Antibody variants against a nuclear transport factor 2 family protein

The target is a nuclear transport factor 2 family protein from the Terrabacteria group.

Target sequence: MRRARGRDRAAQRHRRGLPGGCLVSETAPAELTREDREELVALGHAYAFAADARDFEGFAALFTPDGVLIPSRGRYDGREAIAKGVSGLRRYDRTYHFVGQSRFWVEDGVVRGETYCIAHHFTETEDEGTRDRVMYIHYRDVYARHEGAWRFAHRELGVVWAGQEDKPDGPS

Starting Fv, numbered sequentially along each chain: VH: QVQLQESGPGLVKPSQTLSLTCSFSGFSLSEDYTSVGWIRQPSGKGLEWLAYIDWENITNYNPSLKSRLTISKDTSKNQVSLKITSVTAADTAVYFCAREENPAFAYWGQGTLVTVSS VL: DIQMTQSTSSLSASVGDRVTITCRASQRIGMFLAWYQQKPGKAVKLLIYYGSKLQSGVPSRFSGSGSGTDYTLTISSLQQEDFATYFCQQSHSFPLTFGQGTKLEIK

Predicted complex (target, then binder):
């Protein structure tokens, strides 16, 4: 619901630094391999798993060191700020990020993608059962390789719809 | 510039309800996307977190006291209130309110002493 | 609940000493650890957040270190105004919890 403000800065640098060797700066691939696409899907799942497991440092490590997360409100630059930002999920008793479809493409030397997600944020109440804040999310992403793996260089959260409902206690 | 100040009754009889108010300035709970919590300290003892309310009215309570606690806010008055029902001598403490500047309590009030005595 | 343990309840030191105060969490809390200073008659003061970041206005002789479950507050050269009680606090999970405190006394 909140407008996100931030820079679309993707520092597309792929570097190999070795003692006695030279640094190699790599450009993004012209096209994505099947393996690239599988890894990018898994990265989106890892994001959801880390958030719901409250692994805030592991969540931040899914980004490049200078990566950017733009949630519905605010902007977090770099892994330390990202860990701070996602730690806000501790306000809820549980969260559940259900990741939907993704697609990826190369545009002007930049690897981009989008992913759909339905995120549930549960709070236990004594009198009304579980309160659920639901967000229908459209992620818009930029990816880069870092230390031999794909990472988020930029993730912007677009809110398609958000709402709240009371859920009665029930058997699961 | 951020300031918080607690006010309370000073003396409360056992079994009554203790009501505390945190009045603050230099920030807005709704506009600054921040949270206010209550912490208490019995004489000569450590700090115990009681409750927390954020800009979206999400509340969190210390589970050891949660059935007795109610936190609420009045954004037009820049106030957060805490009620503790059925007080006993164990509730005698200095009570602090504090603003969380995610995720640490960066600004504290001076505290207000509440004594529960018959 | 995450228990925070400060195994030393009081510590005696002299001005100029290097002092370390320790804190242990009952489970991993990562960077979500803060240190506070409390003096009688004064508001509680935040010193360190995120385990190691110095709060604005806090002297650089204070530093925090550690990760996972084990954390240390260090005062590199103790000053007269540093005699106080020090608390650690985890902010990883609710309920928020404090260590029992370490009182730093003049020798």
């Amino acid at each position: 619901m909140r407008r996100a403000r931030g820079r679309d800065r993707a520092a597309q640098r792929h570097r190999r630094g070795l003692p006695g060797g030279c640094l190699v700066s790599e450009t993004a691939p012209a096209e994505l391999t099947r393996e690239d696409r599988e890894e990018l899907v898994a990265l989106g799942h890892a994001y959801a798993f880390a958030a719901d497991a409250r692994d805030f440092e592991g969540f931040a490590a899914l980004f490049t060191p200078d990566g950017v997360l733009i949630p519905s409100r605010g902007r977090y630059d770099g892994r330390e700020a990202i860990a701070k930002g996602v730690s806000g999920l501790r306000r809820y008793d549980r969260t559940y990020h259900f990741v939907g479809q993704s697609r990826f493409w190369v545009e002007d030397g930049v690897v981009r993608g989008e992913t759909y997600c339905i995120a549930h944020h549960f709070t236990e109440t004594e009198d009304e059962g579980t309160r659920d804040r639901v967000m229908y999310i459209h992620y818009r992403d930029v990816y880069a390789r870092h230390e031999g793996a794909w990472r988020f260089a930029h993730r912007e959260l677009g809110v398609v719809w958000a709402g709240q409902e009371d859920k009665p206690d029930g058997p699961s | 510039q951020v300031q918080l100040q607690e006010s309370g009754p000073g003396l409360v009889k056992p079994s009554q309800t203790l009501s505390l108010t945190c009045s603050f300035s230099g920030f807005s709970l709704s506009e600054d996307y921040t949270s206010v919590g209550w912490i208490r300290q019995p004489s000569g003892k450590g700090l115990e977190w009681l409750a927390y309310i954020d800009w979206e009215n999400i509340t969190n309570y210390n589970p050891s006291l949660k059935s007795r606690l109610t936190i609420s806010k009045d954004t037009s008055k820049n106030q957060v209130s805490l009620k503790i029902t059925s007080v006993t001598a164990a509730d005698t403490a200095v009570y602090f309110c504090a603003r969380e500047e995610n995720p640490a309590f960066a600004y504290w009030g001076q505290g207000t002493l509440v004594t529960v005595s018959s | 609940d995450i228990q925070m343990t400060q195994s030393t309840s009081s510590l005696s030191a002299s001005v100029g000493d290097r002092v370390t105060i320790t804190c242990r969490a009952s489970q991993r809390i990562g960077m979500f650890l803060a240190w506070y200073q409390q003096k009688p008659g004064k508001a509680v003061k935040l010193l360190i957040y995120y385990g190691s970041k110095l709060q604005s206005g806090v002297p650089s002789r204070f530093s925090g270190s550690g990760s996972g479950t084990d954390y240390t507050l260090t005062i590199s050269s103790l000053q007269q105004e540093d005699f106080a009680t020090y608390f650690c606090q985890q902010s990883h999970s609710f309920p928020l919890t404090f260590g029992q405190g370490t009182k730093l006394e003049i020798k």

All structures and changes in binding described here are predictions, not measurements.

The first step is VL Phe32Val, and due to it the predicted interaction is severely undermined. In the starting design, this CDR-L1 ring rests against target Phe56 and Ser87, both in helices. With valine, the antibody cannot be placed reliably on the target, probably because a short, branched side chain cannot span that surface. The start remains the incumbent.

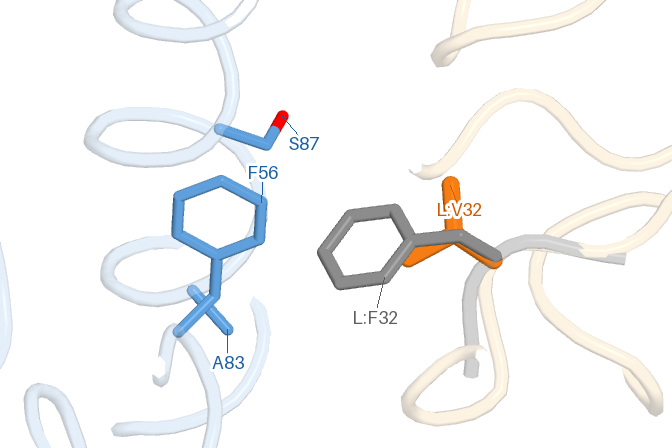
VL Phe32Val is laid onto the earlier design's pose near target Phe56, Ala83 and Ser87, with the old side chain gray, the new one orange and target residues blue. These views use one predicted model apiece and draw its polar contacts as dashes; the text goes by what most predictions agree on, which may be fewer bonds.

The VL Lys53Arg variant should bind more tightly than the incumbent, according to the prediction. Lysine in CDR-L2 forms a salt bridge with target Glu80. Arginine keeps the bridge and also lies against the glutamate, plausibly helped by its broad guanidinium group. Nearby, VL Tyr50 gains contact with Glu80 and a hydrogen bond to target Glu57. The mutation is carried forward.

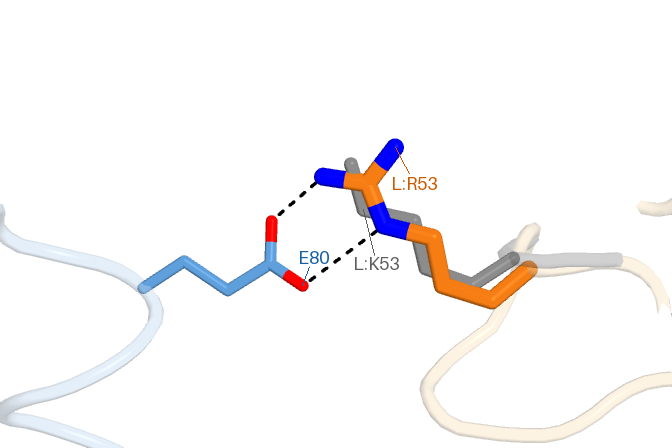
VL Lys53Arg is shown with target Glu80.

In the computation, VL Tyr50Asn appears to compromise binding. Tyrosine covers target Glu80 and Lys84 and hydrogen-bonds to Glu57, whereas asparagine offers only a hydrogen bond to Glu80. VH Asn102 and VL Met31 pick up contacts with the same helical stretch, but these apparently do not replace the aromatic ring.

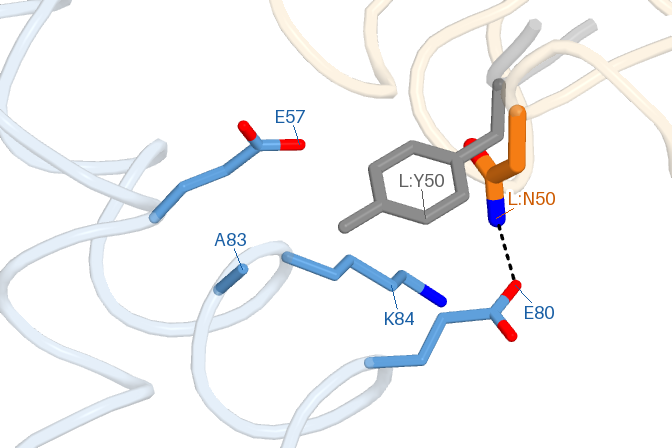
VL Tyr50Asn is shown with target Glu57, Glu80, Ala83 and Lys84.

Due to VH Thr59Lys, the modelled interaction is reinforced. Neither side chain at this CDR-H2 position holds a stable contact with the target at this step, so the gain has no direct explanation. Elsewhere, VH Asn60 gains a hydrogen bond to the backbone of target Arg91, and target Glu57 exchanges its hydrogen bond with VL Tyr50 for a salt bridge with VL Arg28. This variant becomes the incumbent.

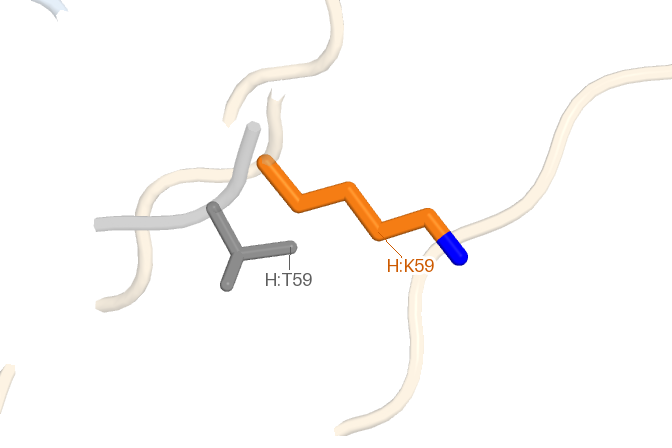
VH Thr59Lys is shown with no target residue close enough to draw.

The VL Met31Leu variant is expected to bind less tightly than the incumbent. Methionine has no persistent target contact in the incumbent, while leucine makes a backbone hydrogen bond to target Glu57 and VL Arg53 settles against target Glu80. However, the VH Asn60 hydrogen bond and the VL Arg28 salt bridge both disappear, which may outweigh those gains.

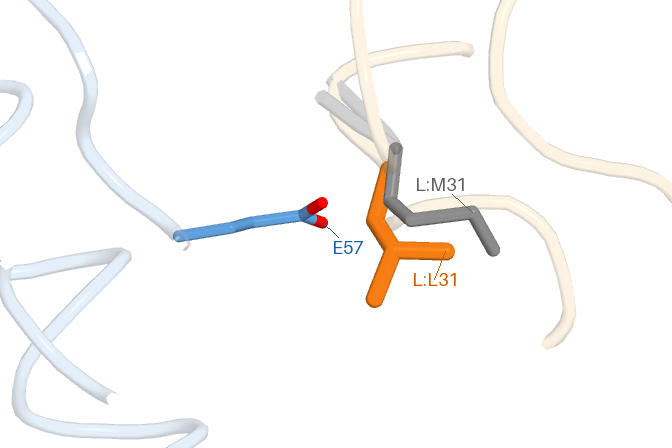
VL Met31Leu is shown with target Glu57.

As modelled, VL His92Tyr appears to weaken binding. The CDR-L3 histidine sits against target Phe56 and hydrogen-bonds to the backbone of target Arg54. Tyrosine does both and adds a bond to the Phe56 backbone, but VL Phe94 loses contact with target Arg91. The larger ring may shift the loop, although the contacts do not clearly explain the result.

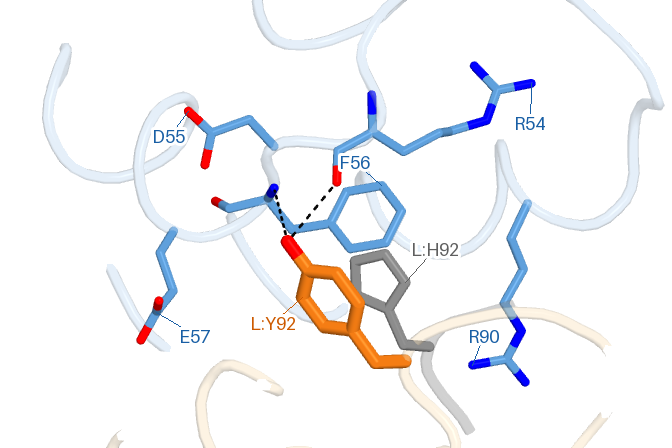
VL His92Tyr is shown with target Arg54, Asp55, Phe56, Glu57 and Arg90.

With VL Gly30Lys, the predicted interaction is greatly weakened. The CDR-L1 glycine only grazes target Glu57. Lysine might seem a natural partner for that acid, yet the variant has no dependable bound structure. There may be too little room for a long side chain, or the loop may need glycine's backbone freedom.

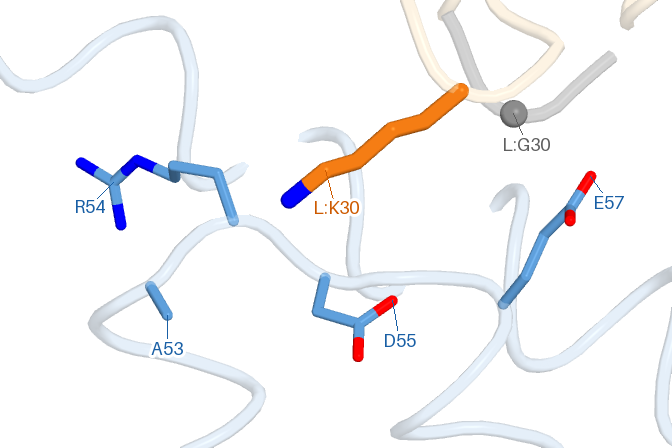
VL Gly30Lys is shown with target Ala53, Arg54, Asp55 and Glu57.

The VL His92Lys variant is predicted to bind about as well as the incumbent. Lysine stays against target Phe56 but gives up the hydrogen bond to the Arg54 backbone. Target Glu57 gains contacts with VL Met31 and Phe32 while losing its salt bridge to VL Arg28. The changes seem to cancel, and histidine stays.

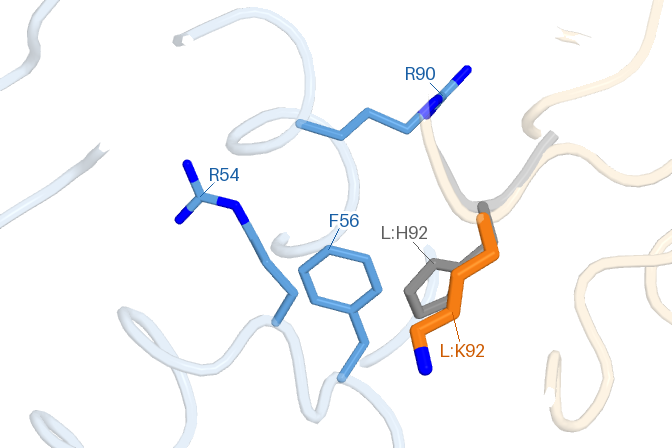
VL His92Lys is shown with target Arg54, Phe56 and Arg90.

By the calculation, VL His92Glu appears to compromise binding severely. Histidine's contacts with target Arg54 and Phe56 give way to a complex too uncertain to interpret. Since lysine is tolerated, losing the ring is unlikely to be the whole cause. A negative charge may be unwelcome near target Asp55 and Glu57, despite the arginines in the same area.

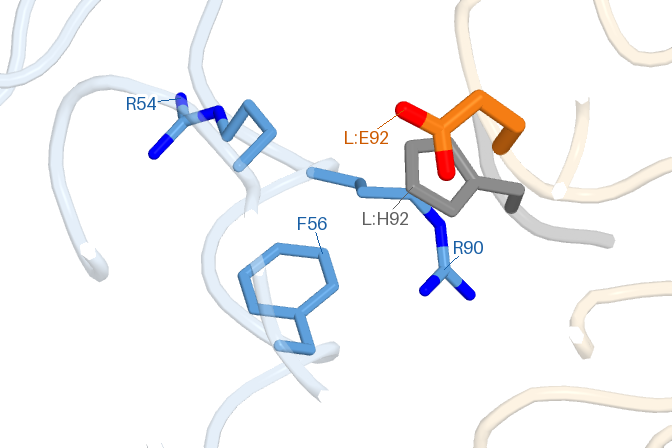
VL His92Glu is shown with target Arg54, Phe56 and Arg90.

Due to VL Tyr50Glu, the computed interaction is undermined. In place of a ring lying over target Glu80 and Lys84, glutamate forms a salt bridge with Lys84 but brings like charge close to Glu80. VL Met31 gains contact with Lys84, and VL His92 loses its bond to the target Arg54 backbone. Together with the asparagine variant, this suggests that aromatic packing serves this patch better than a new polar contact.

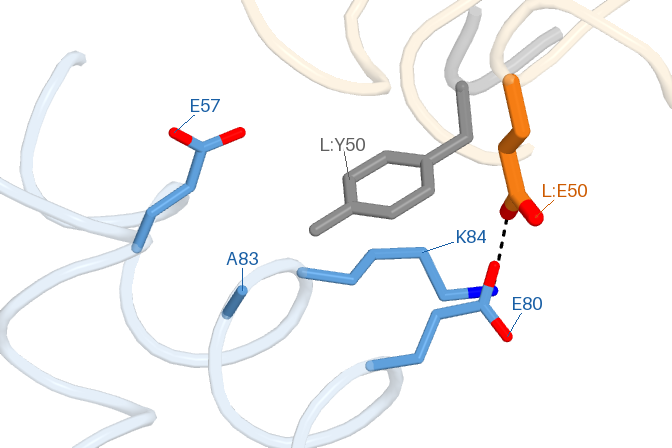
VL Tyr50Glu is shown with target Glu57, Glu80, Ala83 and Lys84.

The VH Tyr33Glu variant should roughly match the incumbent in predicted affinity. The CDR-H1 tyrosine leans on target Arg73, and glutamate replaces that contact with a salt bridge, while VL Phe94 loses touch with target Arg91. Charge pairing seems an even trade for packing here, and the incumbent is unchanged.

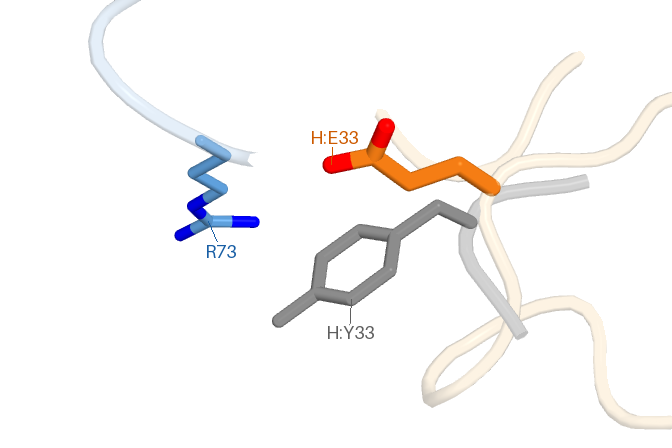
VH Tyr33Glu is shown with target Arg73.

In the prediction, VH Asn60Lys appears to boost binding. The CDR-H2 asparagine only hydrogen-bonds to the backbone of target Arg91. Lysine keeps that bond, lies along Arg91 and forms a salt bridge with target Asp93 on a strand, so both its length and its charge probably help. VH Tyr52, Tyr61 and Pro103 gain contacts with target Arg91, Glu126 and Arg90, respectively, while the VL Arg28 salt bridge and the VL Phe94 contact with Arg91 are lost. The mutation joins the incumbent.

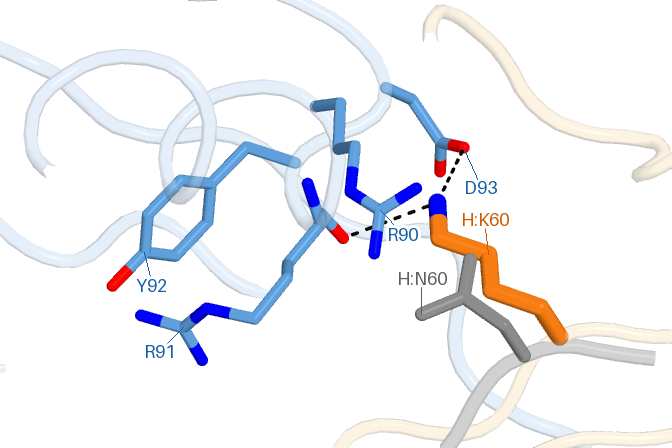
VH Asn60Lys is shown with target Arg90, Arg91, Tyr92 and Asp93.

With VH Trp55Asp, the modelled interaction is essentially undisturbed. Tryptophan rests on target Arg91, and aspartate forms a salt bridge with it instead. Around target Arg73, VH Asp32 gains packing and a salt bridge, and the hydrogen bond from VH Tyr33 moves to the target's backbone. Again an arginine seems to accept either a ring or an acid, and tryptophan is retained.

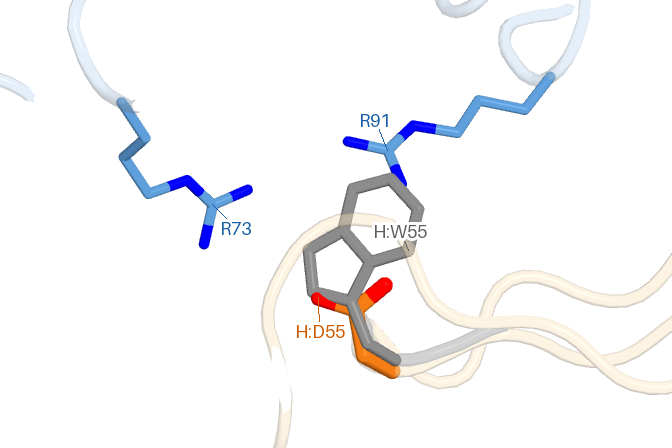
VH Trp55Asp is shown with target Arg73 and Arg91.

The VH Glu56Trp variant is expected to bind less tightly than the incumbent. Glutamate makes a salt bridge with target Arg91 and a hydrogen bond to target Tyr92. Tryptophan makes neither and only brushes target Arg73, Arg91 and Arg133, which suggests that bulk cannot stand in for the carboxylate here.

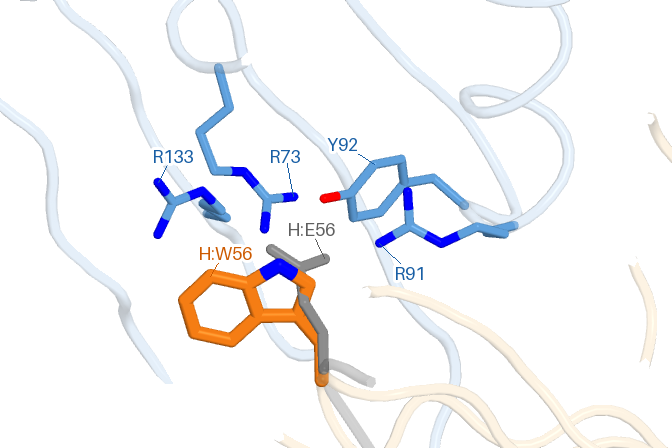
VH Glu56Trp is shown with target Arg73, Arg91, Tyr92 and Arg133.

The best design of the series is VL Lys53Arg + VH Thr59Lys + VH Asn60Lys. Its predicted binding is far better than that of the start, and its interface is modelled with confidence. In this complex VH Lys59 forms a salt bridge with target Glu126, a contact not evident when that mutation first enters.

Final sequence: VH: QVQLQESGPGLVKPSQTLSLTCSFSGFSLSEDYTSVGWIRQPSGKGLEWLAYIDWENIKKYNPSLKSRLTISKDTSKNQVSLKITSVTAADTAVYFCAREENPAFAYWGQGTLVTVSS VL: DIQMTQSTSSLSASVGDRVTITCRASQRIGMFLAWYQQKPGKAVKLLIYYGSRLQSGVPSRFSGSGSGTDYTLTISSLQQEDFATYFCQQSHSFPLTFGQGTKLEIK

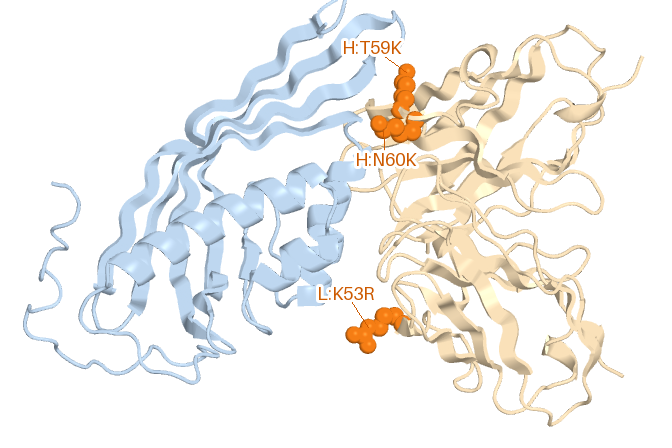
The whole final complex is shown with the target pale blue, the binder pale orange and the side chains that differ from the start as orange spheres.

The predictions favor a binder that surrounds target Arg90 and Arg91 with acids and packing surfaces. VH Glu100 pairs with Arg90, which is flanked by VH Pro103 and VL Phe94 and hydrogen-bonded by the VL Ser91 backbone. VH Asp54 and Glu56 pair with Arg91, while VH Tyr52, Trp55 and Ile58 lie against it. Of these positions only VH 55 and 56 are varied: the first accepts tryptophan or aspartate, and the second prefers glutamate to tryptophan. VH 33 takes either tyrosine or glutamate beside target Arg73. Around this core, long basic side chains are favored at VL 53, VH 59 and VH 60, facing target Glu80, Glu126 and Asp93, respectively.

On the helical surface around target Phe56 and Lys84, the predictions favor aromatic rings at VL 32 and 50, glycine at VL 30, methionine over leucine at VL 31, and histidine or lysine over tyrosine at VL 92. They count most heavily against valine at VL 32, lysine at VL 30 and glutamate at VL 92. They also advise against judging a mutation by a new hydrogen bond or salt bridge alone, without checking the neighbouring charges and the contacts lost elsewhere.